# Reshaping a minibinder's interface with shikimate kinase

The starting design is a 71-residue minibinder that sits against Bacillus anthracis shikimate kinase mainly through its first two helices.

Target sequence: MKSIYITGYMGAGKTTIGKALSKELHMDVVDTDQKIEEKQGKVIRDIFAEEGEMAFREYESEMLCSLPVDNVIITTGGGIVEREENRKWMKENGTVVYLYCDPHVIAERLREDTTRPLFQKKDIDAFVTKFESRRAYYEEAHIHIDTTNKSVKQIMNELKEKINE

Starting binder: MTERQKMKLIFLAQHPEYGVLKRDDGSFVAKKKKDLTPEEKKQSKKLKKIAKMLLMKDFGMSTKEVKKLFK

Folding the sequences together gives this model.
């Protein structure tokens, strides 16, 4: 089976779904951010601080291309879709899954612990606008799953159906 | 740090009148900058740098976009 790349915005459930899919398909799951940290021997925060964003993006592309193209589930960082070369690699070498969650729902889930003056409509609108500016990149994926207000079981049933198409 | 903690840090860090602090239970809180101790100011600066990194890594924001967002 071709490797499966799981993409999506922070908060869309990539890690949870990646682990569930690993159990269902009996495939290993790896995370690109974790593999970068292991290979570099330093946490991503220190890569950014000491080497900069461009170095991280190079490590990210290098890691993506080094991972197996068969029999692995690969969870990706939210920004991996920014580079065209990453999007092309994933589409050419595996099945790309985009986990969508309504950005308004994501933003509202974050308000529950925040005092009203700090978390205003303008902050929600800015978050949604940033999400929408990246949407076209995510939508290049082969499979699109709307996770909004769905259980893991519901999402897994949709994924299994679409993977077998 | 969980995905929820990361998102909370990002939202709290963007308010220029406030610093961000991490409580003993791991949760993040905002406190007005004028009320911060020197130690709390140091912690808040460190946490805001982490928030900027997350915006670049996971939201694909450029350094210019992040600077504009944080003024």
């Amino acid at each position: 089976m071709k490797s499966i790349y799981i993409t999506g915005y922070m908060g869309a459930g990539k890690t949870t779904i990646g682990k569930a899919l690993s159990k269902e398909l009996h495939m290993d799951v790896v995370d690109t951010d974790q593999k970068i940290e292991e290979k570099q021997g330093k946490v991503i925060r220190d890569i950014f601080a000491e080497e900069g964003e461009m170095a991280f993006r190079e490590y990210e592309s290098e890691m993506l291309c080094s991972l197996p193209v068969d029999n692995v589930i690969i969870t990706t960082g939210g920004g991996i879709v920014e580079r065209e070369e990453n999007r092309k690699w994933m589409k050419e070498n595996g099945t790309v899954v985009y986990l969508y969650c309504d950005p308004h729902v994501i933003a509202e889930r974050l308000r529950e612990d925040t005092t009203r003056p700090l978390f205003q409509k303008k902050d929600i609108d800015a978050f949604v606008t940033k999400f929408e500016s990246r949407r076209a990149y995510y939508e290049e994926a082969h499979i699109h799953i709307d996770t909004t207000n769905k259980s893991v079981k519901q999402i897994m049933n949709e994924l299994k159906e679409k993977i077998n198409e | 740090m969980t995905e929820r903690q990361k998102m909370k840090l990002i939202f709290l860090a963007q308010h220029p009148e406030y610093g961000v602090l991490k409580r003993d239970d791991g949760s993040f809180v905002a406190k007005k900058k004028k009320d911060l101790t020197p130690e709390e100011k140091k912690q808040s600066k460190k946490l805001k740098k982490i928030a900027k990194m997350l915006l670049m890594k996971d939201f694909g924001m450029s350094t210019k976009e992040v600077k504009k967002l944080f003024k």

On binder helix 1, M7 and F11 lie against a hydrophobic patch around target L110 and F127. Helix 2 places K57 among target D33, I44, F48 and F56, and D58 against the target loop containing G78 and G79. Binder R4 and E65 form salt bridges with target E112 and R134, respectively.

All structures and binding outcomes here are computer predictions, not measurements. Each variant is built on the best design so far, called the template, and compared with it.

## 1. K57W

K57W strengthens predicted binding. The lysine in helix 2 pairs with target D33 and lays its aliphatic stem against target I44, F48 and F56. Tryptophan keeps these neighbours, trading the salt bridge for a hydrogen bond. The indole probably suits this site because it offers a broad nonpolar face while still supplying a donor for the aspartate. W57 enters the template.

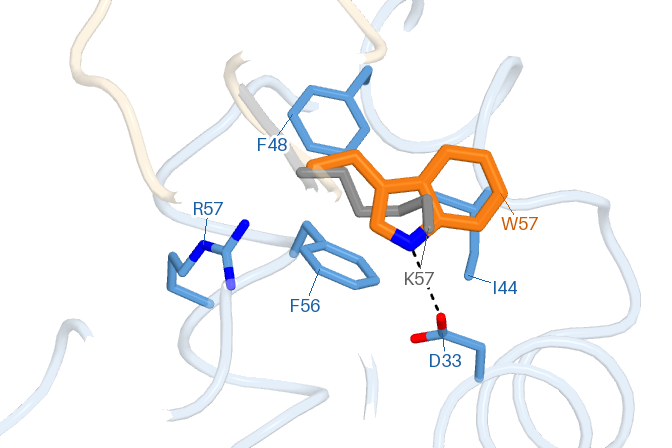
K57W, with the old side chain in gray, the new one in orange, and target D33, I44, F48, F56 and R57 in blue. Here and below, any dashes link polar atoms that lie close in one sampled model; a bond that most other predictions lack is treated as absent in the text.

## 2. K8M and W57K

The K8M/W57K variant is predicted to bind about as strongly as the template. K57 recovers its salt bridge to target D33. In helix 1, M8 gives up the lysine's hydrogen bond to the target D113 backbone and rests against target L110, D113 and F119. That packing may offset the loss of the tryptophan, although M8 is not tested alone. The template is unchanged.

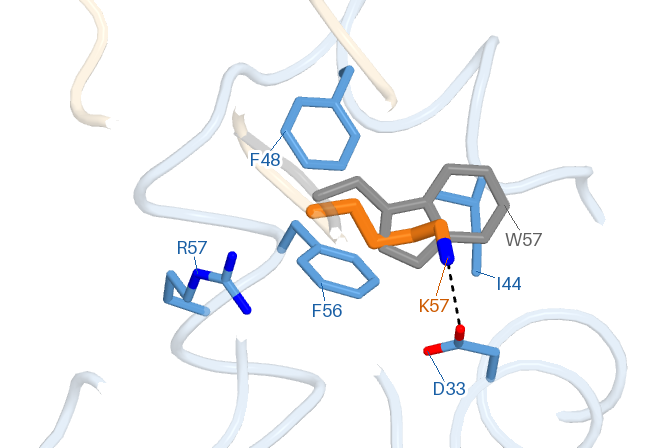
W57K among target D33, I44, F48, F56 and R57.

## 3. Q14D and D58L

Swapping in Q14D and D58L gives a stronger predicted binder. In the loop after helix 1, D14 turns a hydrogen bond with target K130 into a salt bridge, while losing contact with target F127. In helix 2, L58 removes a negative charge near target D33 and retains both the contact with target M10 and the main-chain hydrogen bond to target G79. Either electrostatic change could help, and their effects cannot be separated here. Both are carried forward.

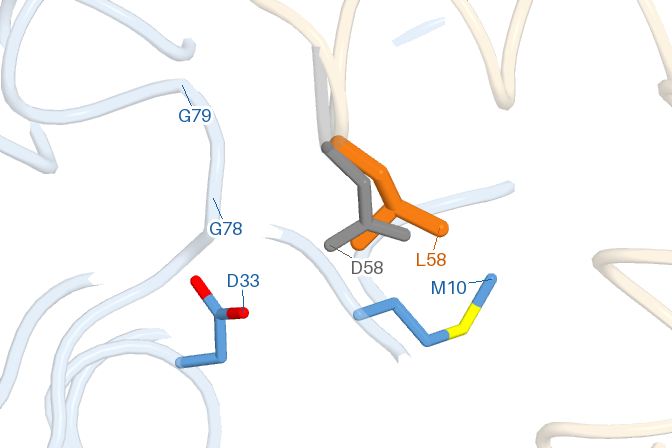
D58L beside target M10, D33, G78 and G79.

## 4. D14Y and M53L

Relative to the template, D14Y with M53L makes a poorer binder in the model. Y14 leans on target A126, and the salt bridge to target K130 disappears. L53, in helix 2, touches target R45 and F48 just as methionine does. Binder M7 also loses contact with target F127 and F131. The missing charge pair is a plausible cause, but the leucine may contribute. Neither is kept.

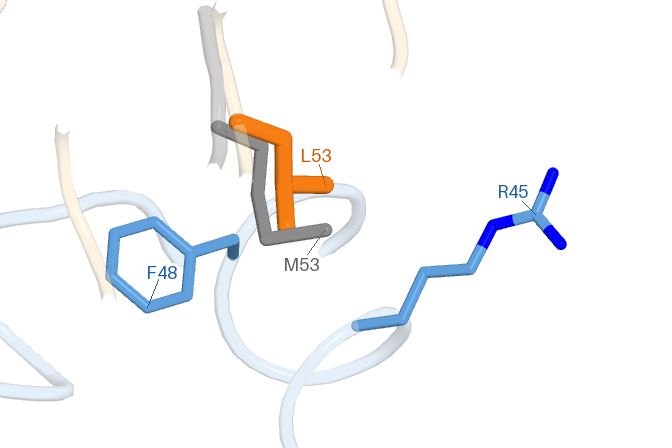
M53L next to target R45 and F48.

## 5. E3V and M56I

As a result of E3V and M56I, predicted affinity is lost. The contacts explain little: V3 in helix 1 still meets target M10, and I56 in helix 2 preserves the contacts with target F48, E53 and R57. Elsewhere, binder M61 parts from target K130. A β-branched residue might fit helix 2 less comfortably than flexible methionine, but that is conjecture. The template stands.

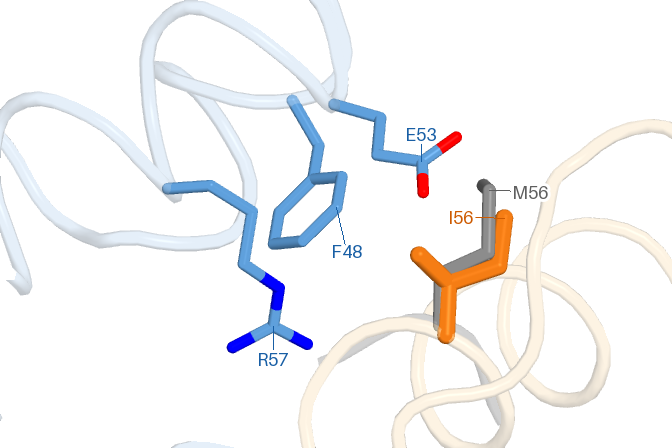
M56I with target F48, E53 and R57.

## 6. K8Y and H15N

With K8Y and H15N in place, computed binding stays about level. Y8 remains against target L110 but exchanges a hydrogen bond to that residue's backbone for bonds to target D113. In the loop after helix 1, N15 hydrogen-bonds to target D123, which the histidine simply rests against. These look like roughly even trades, and neither substitution is adopted.

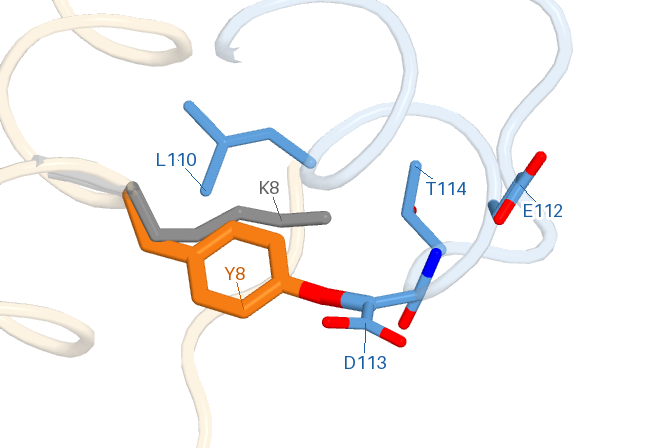
K8Y near target L110, E112, D113 and T114.

## 7. H15V and W57Y

Together, H15V and W57Y weaken predicted binding. V15 contacts target F119 in place of target D123. Y57 reproduces the tryptophan's hydrogen bond to target D33 and has the same hydrophobic neighbours. Its smaller ring may fill the site less well, or position 15 may prefer a polar residue; this variant cannot distinguish the two. The template keeps H15 and W57.

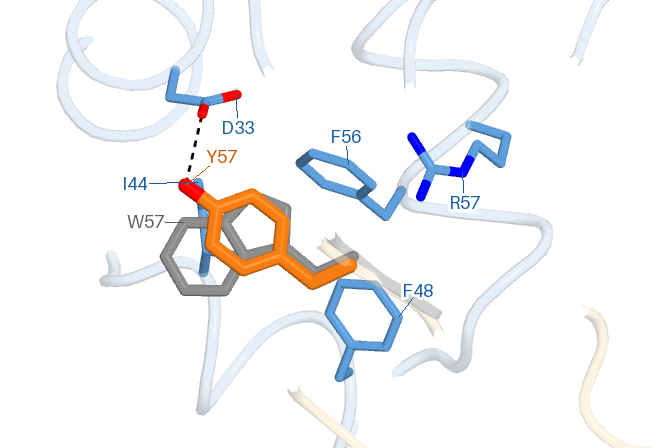
W57Y among target D33, I44, F48, F56 and R57.

## 8. D14H

The D14H variant is predicted to bind far less strongly than the template. Histidine lies against target F127 and K130 but cannot replace the carboxylate's salt bridge to that lysine. Binder I10 and L55 lose their contacts with target K130 as well. Because this is a single substitution, it gives good reason to think the charge pair anchors this region, consistent with the variant containing D14Y. D14 stays.

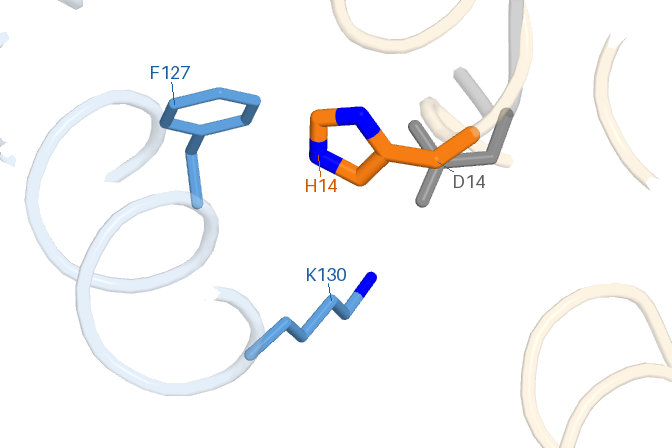
D14H beside target F127 and K130.

## 9. R4E and G60Y

Introducing R4E and G60Y leaves a much weaker predicted binder. The variant cannot be placed reliably on the target, so only the old contacts offer clues. R4, in helix 1, bonds to the target R109 backbone and pairs with target E112, which a glutamate would be expected to repel. G60, in the loop after helix 2, hydrogen-bonds through its backbone to target R134, and a bulky ring might distort that turn. Either change could be responsible, and both are dropped.

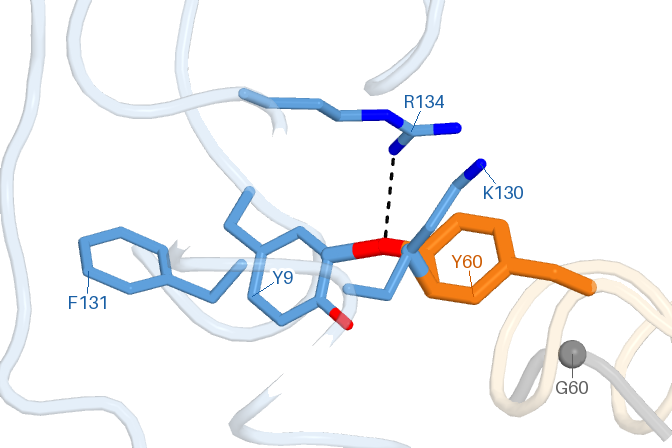
G60Y near target Y9, K130, F131 and R134, with the old binder laid onto the new pose.

## 10. M61D and T63Y

Compared with the template, M61D with T63Y makes a far poorer binder in the prediction. Again the pose is too uncertain to read new contacts from. In the template, loop residue M61 rests on target K130, while T63 in helix 3 hydrogen-bonds to target E53 through both backbone and side chain. Aspartate may forfeit the nonpolar packing, and tyrosine is unlikely to match threonine's compact bonding geometry. Neither is retained.

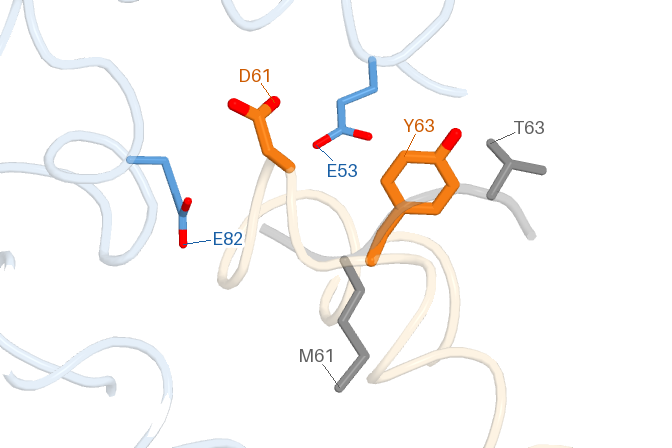
M61D and T63Y with target E53 and E82, the old binder superposed on the new pose.

## 11. E3V and L58D

With E3V and L58D, a little predicted affinity is gained. V3 touches target M10, as the glutamate does. The restored D58 hydrogen-bonds to the backbone of target M10 and G78, which a leucine side chain cannot do. Along helix 1, K8 gains a salt bridge to target E112, and both K8 and L12 reach target T115.

The aspartate's bonds may explain the small gain, though it is not isolated from V3. The result also hints that Q14D drove the improvement in variant 3, and M56I the loss in variant 5. V3 and D58 join the template.

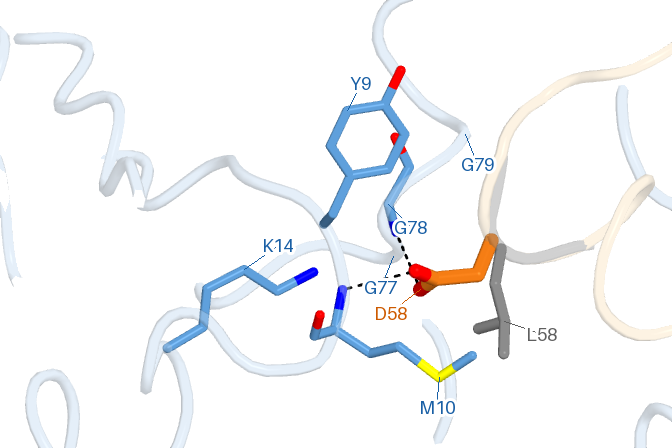
L58D with target Y9, M10, K14, G77, G78 and G79.

## 12. H15Q and W57K

With H15Q and W57K in place, modelled binding falls. H15 lies on target L118 and hydrogen-bonds to target D123, whereas Q15 only grazes target R116 and D123. K57 again forms its salt bridge to target D33 but offers less nonpolar surface than the indole. Both changes may cost something, and the M8 that might have compensated in variant 2 is absent. The template is unchanged.

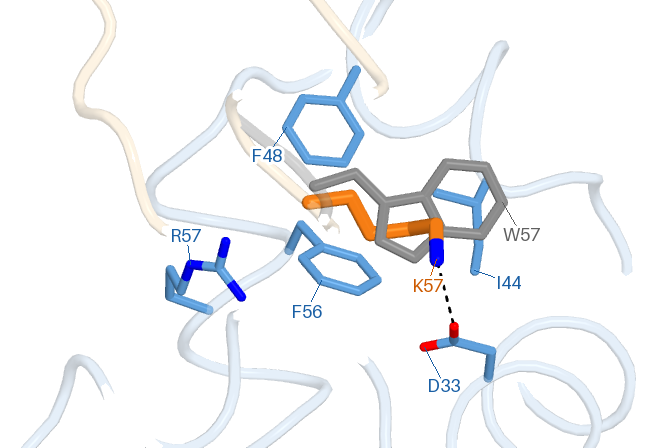
W57K surrounded by target D33, I44, F48, F56 and R57.

## 13. M53Y

M53Y leaves predicted binding essentially as it is. The tyrosine keeps helix 2 in contact with target R45 and F48 and extends to target A49. Meanwhile, binder R4 switches its salt bridge from target E112 to D113. Position 53 seems to have room for a ring without any net benefit from it, and M53 remains.

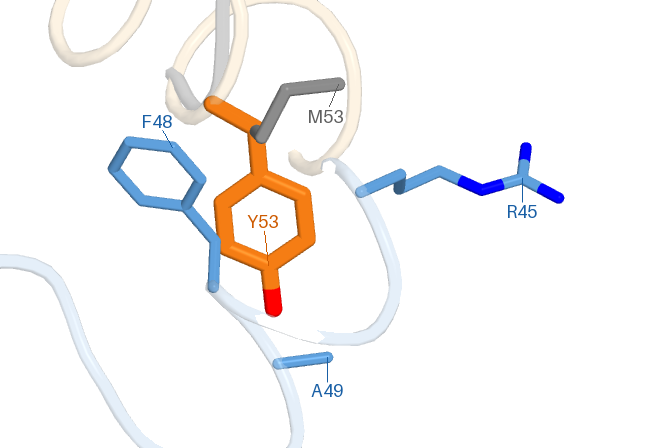
M53Y against target R45, F48 and A49.

## 14. K8A and D58E

The K8A/D58E variant is expected to bind about as well as the template. A8 only brushes target L110, giving up the lysine's hydrogen bond there and its salt bridge to target E112, although binder R23 now pairs with that glutamate. E58 keeps the bonds to target G78 and G79, loses the one to target M10, and brings its charge near target D33. The lysine's contacts appear replaceable, perhaps because R23 compensates. Neither substitution is carried forward.

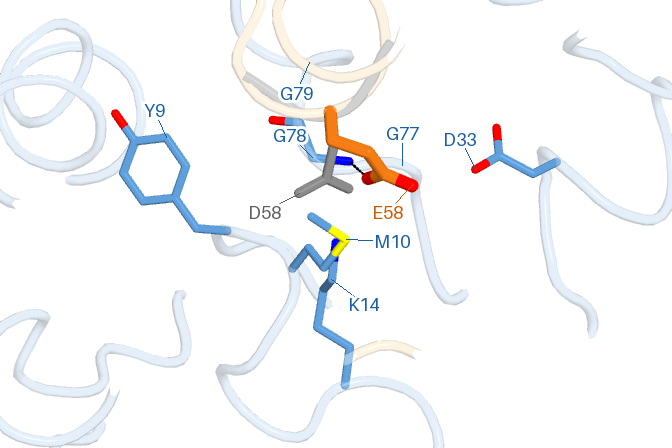
D58E with target Y9, M10, K14, D33, G77, G78 and G79.

## The final design

The best design is variant 11, which carries E3V, Q14D and K57W and is predicted to bind far better than the starting design, with a confidently modelled interface.

Final binder: MTVRQKMKLIFLADHPEYGVLKRDDGSFVAKKKKDLTPEEKKQSKKLKKIAKMLLMWDFGMSTKEVKKLFK

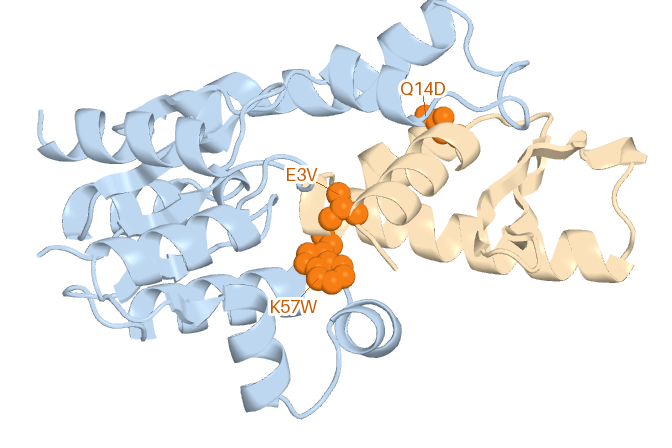
The final complex, with the target in pale blue, the binder in pale orange, and the E3V, Q14D and K57W side chains as orange spheres.

## What this target wants from a binder

The predictions most clearly favor tryptophan at binder position 57, where it covers target I44, F48 and F56 while bonding to target D33, and aspartate at position 14, opposite target K130. Single substitutions support both. Hydrophobic M7 and F11 carry helix 1's packing around target L110 and F127, though neither is varied.

Paired substitutions give weaker support for keeping binder R4, H15, M56 and the G60, M61 and T63 group. Position 58 accepts aspartate, glutamate or leucine, each preserving the main-chain bond to target G79, with aspartate in the best design. Positions 8 and 53 appear tolerant, and the contribution of V3 is unresolved.

The predictions argue against replacing D14 with a ring and, less certainly, against β-branching at position 56. They strongly disfavor charge reversal at position 4 combined with bulk at 60, and an acid at 61 combined with a large aromatic at 63.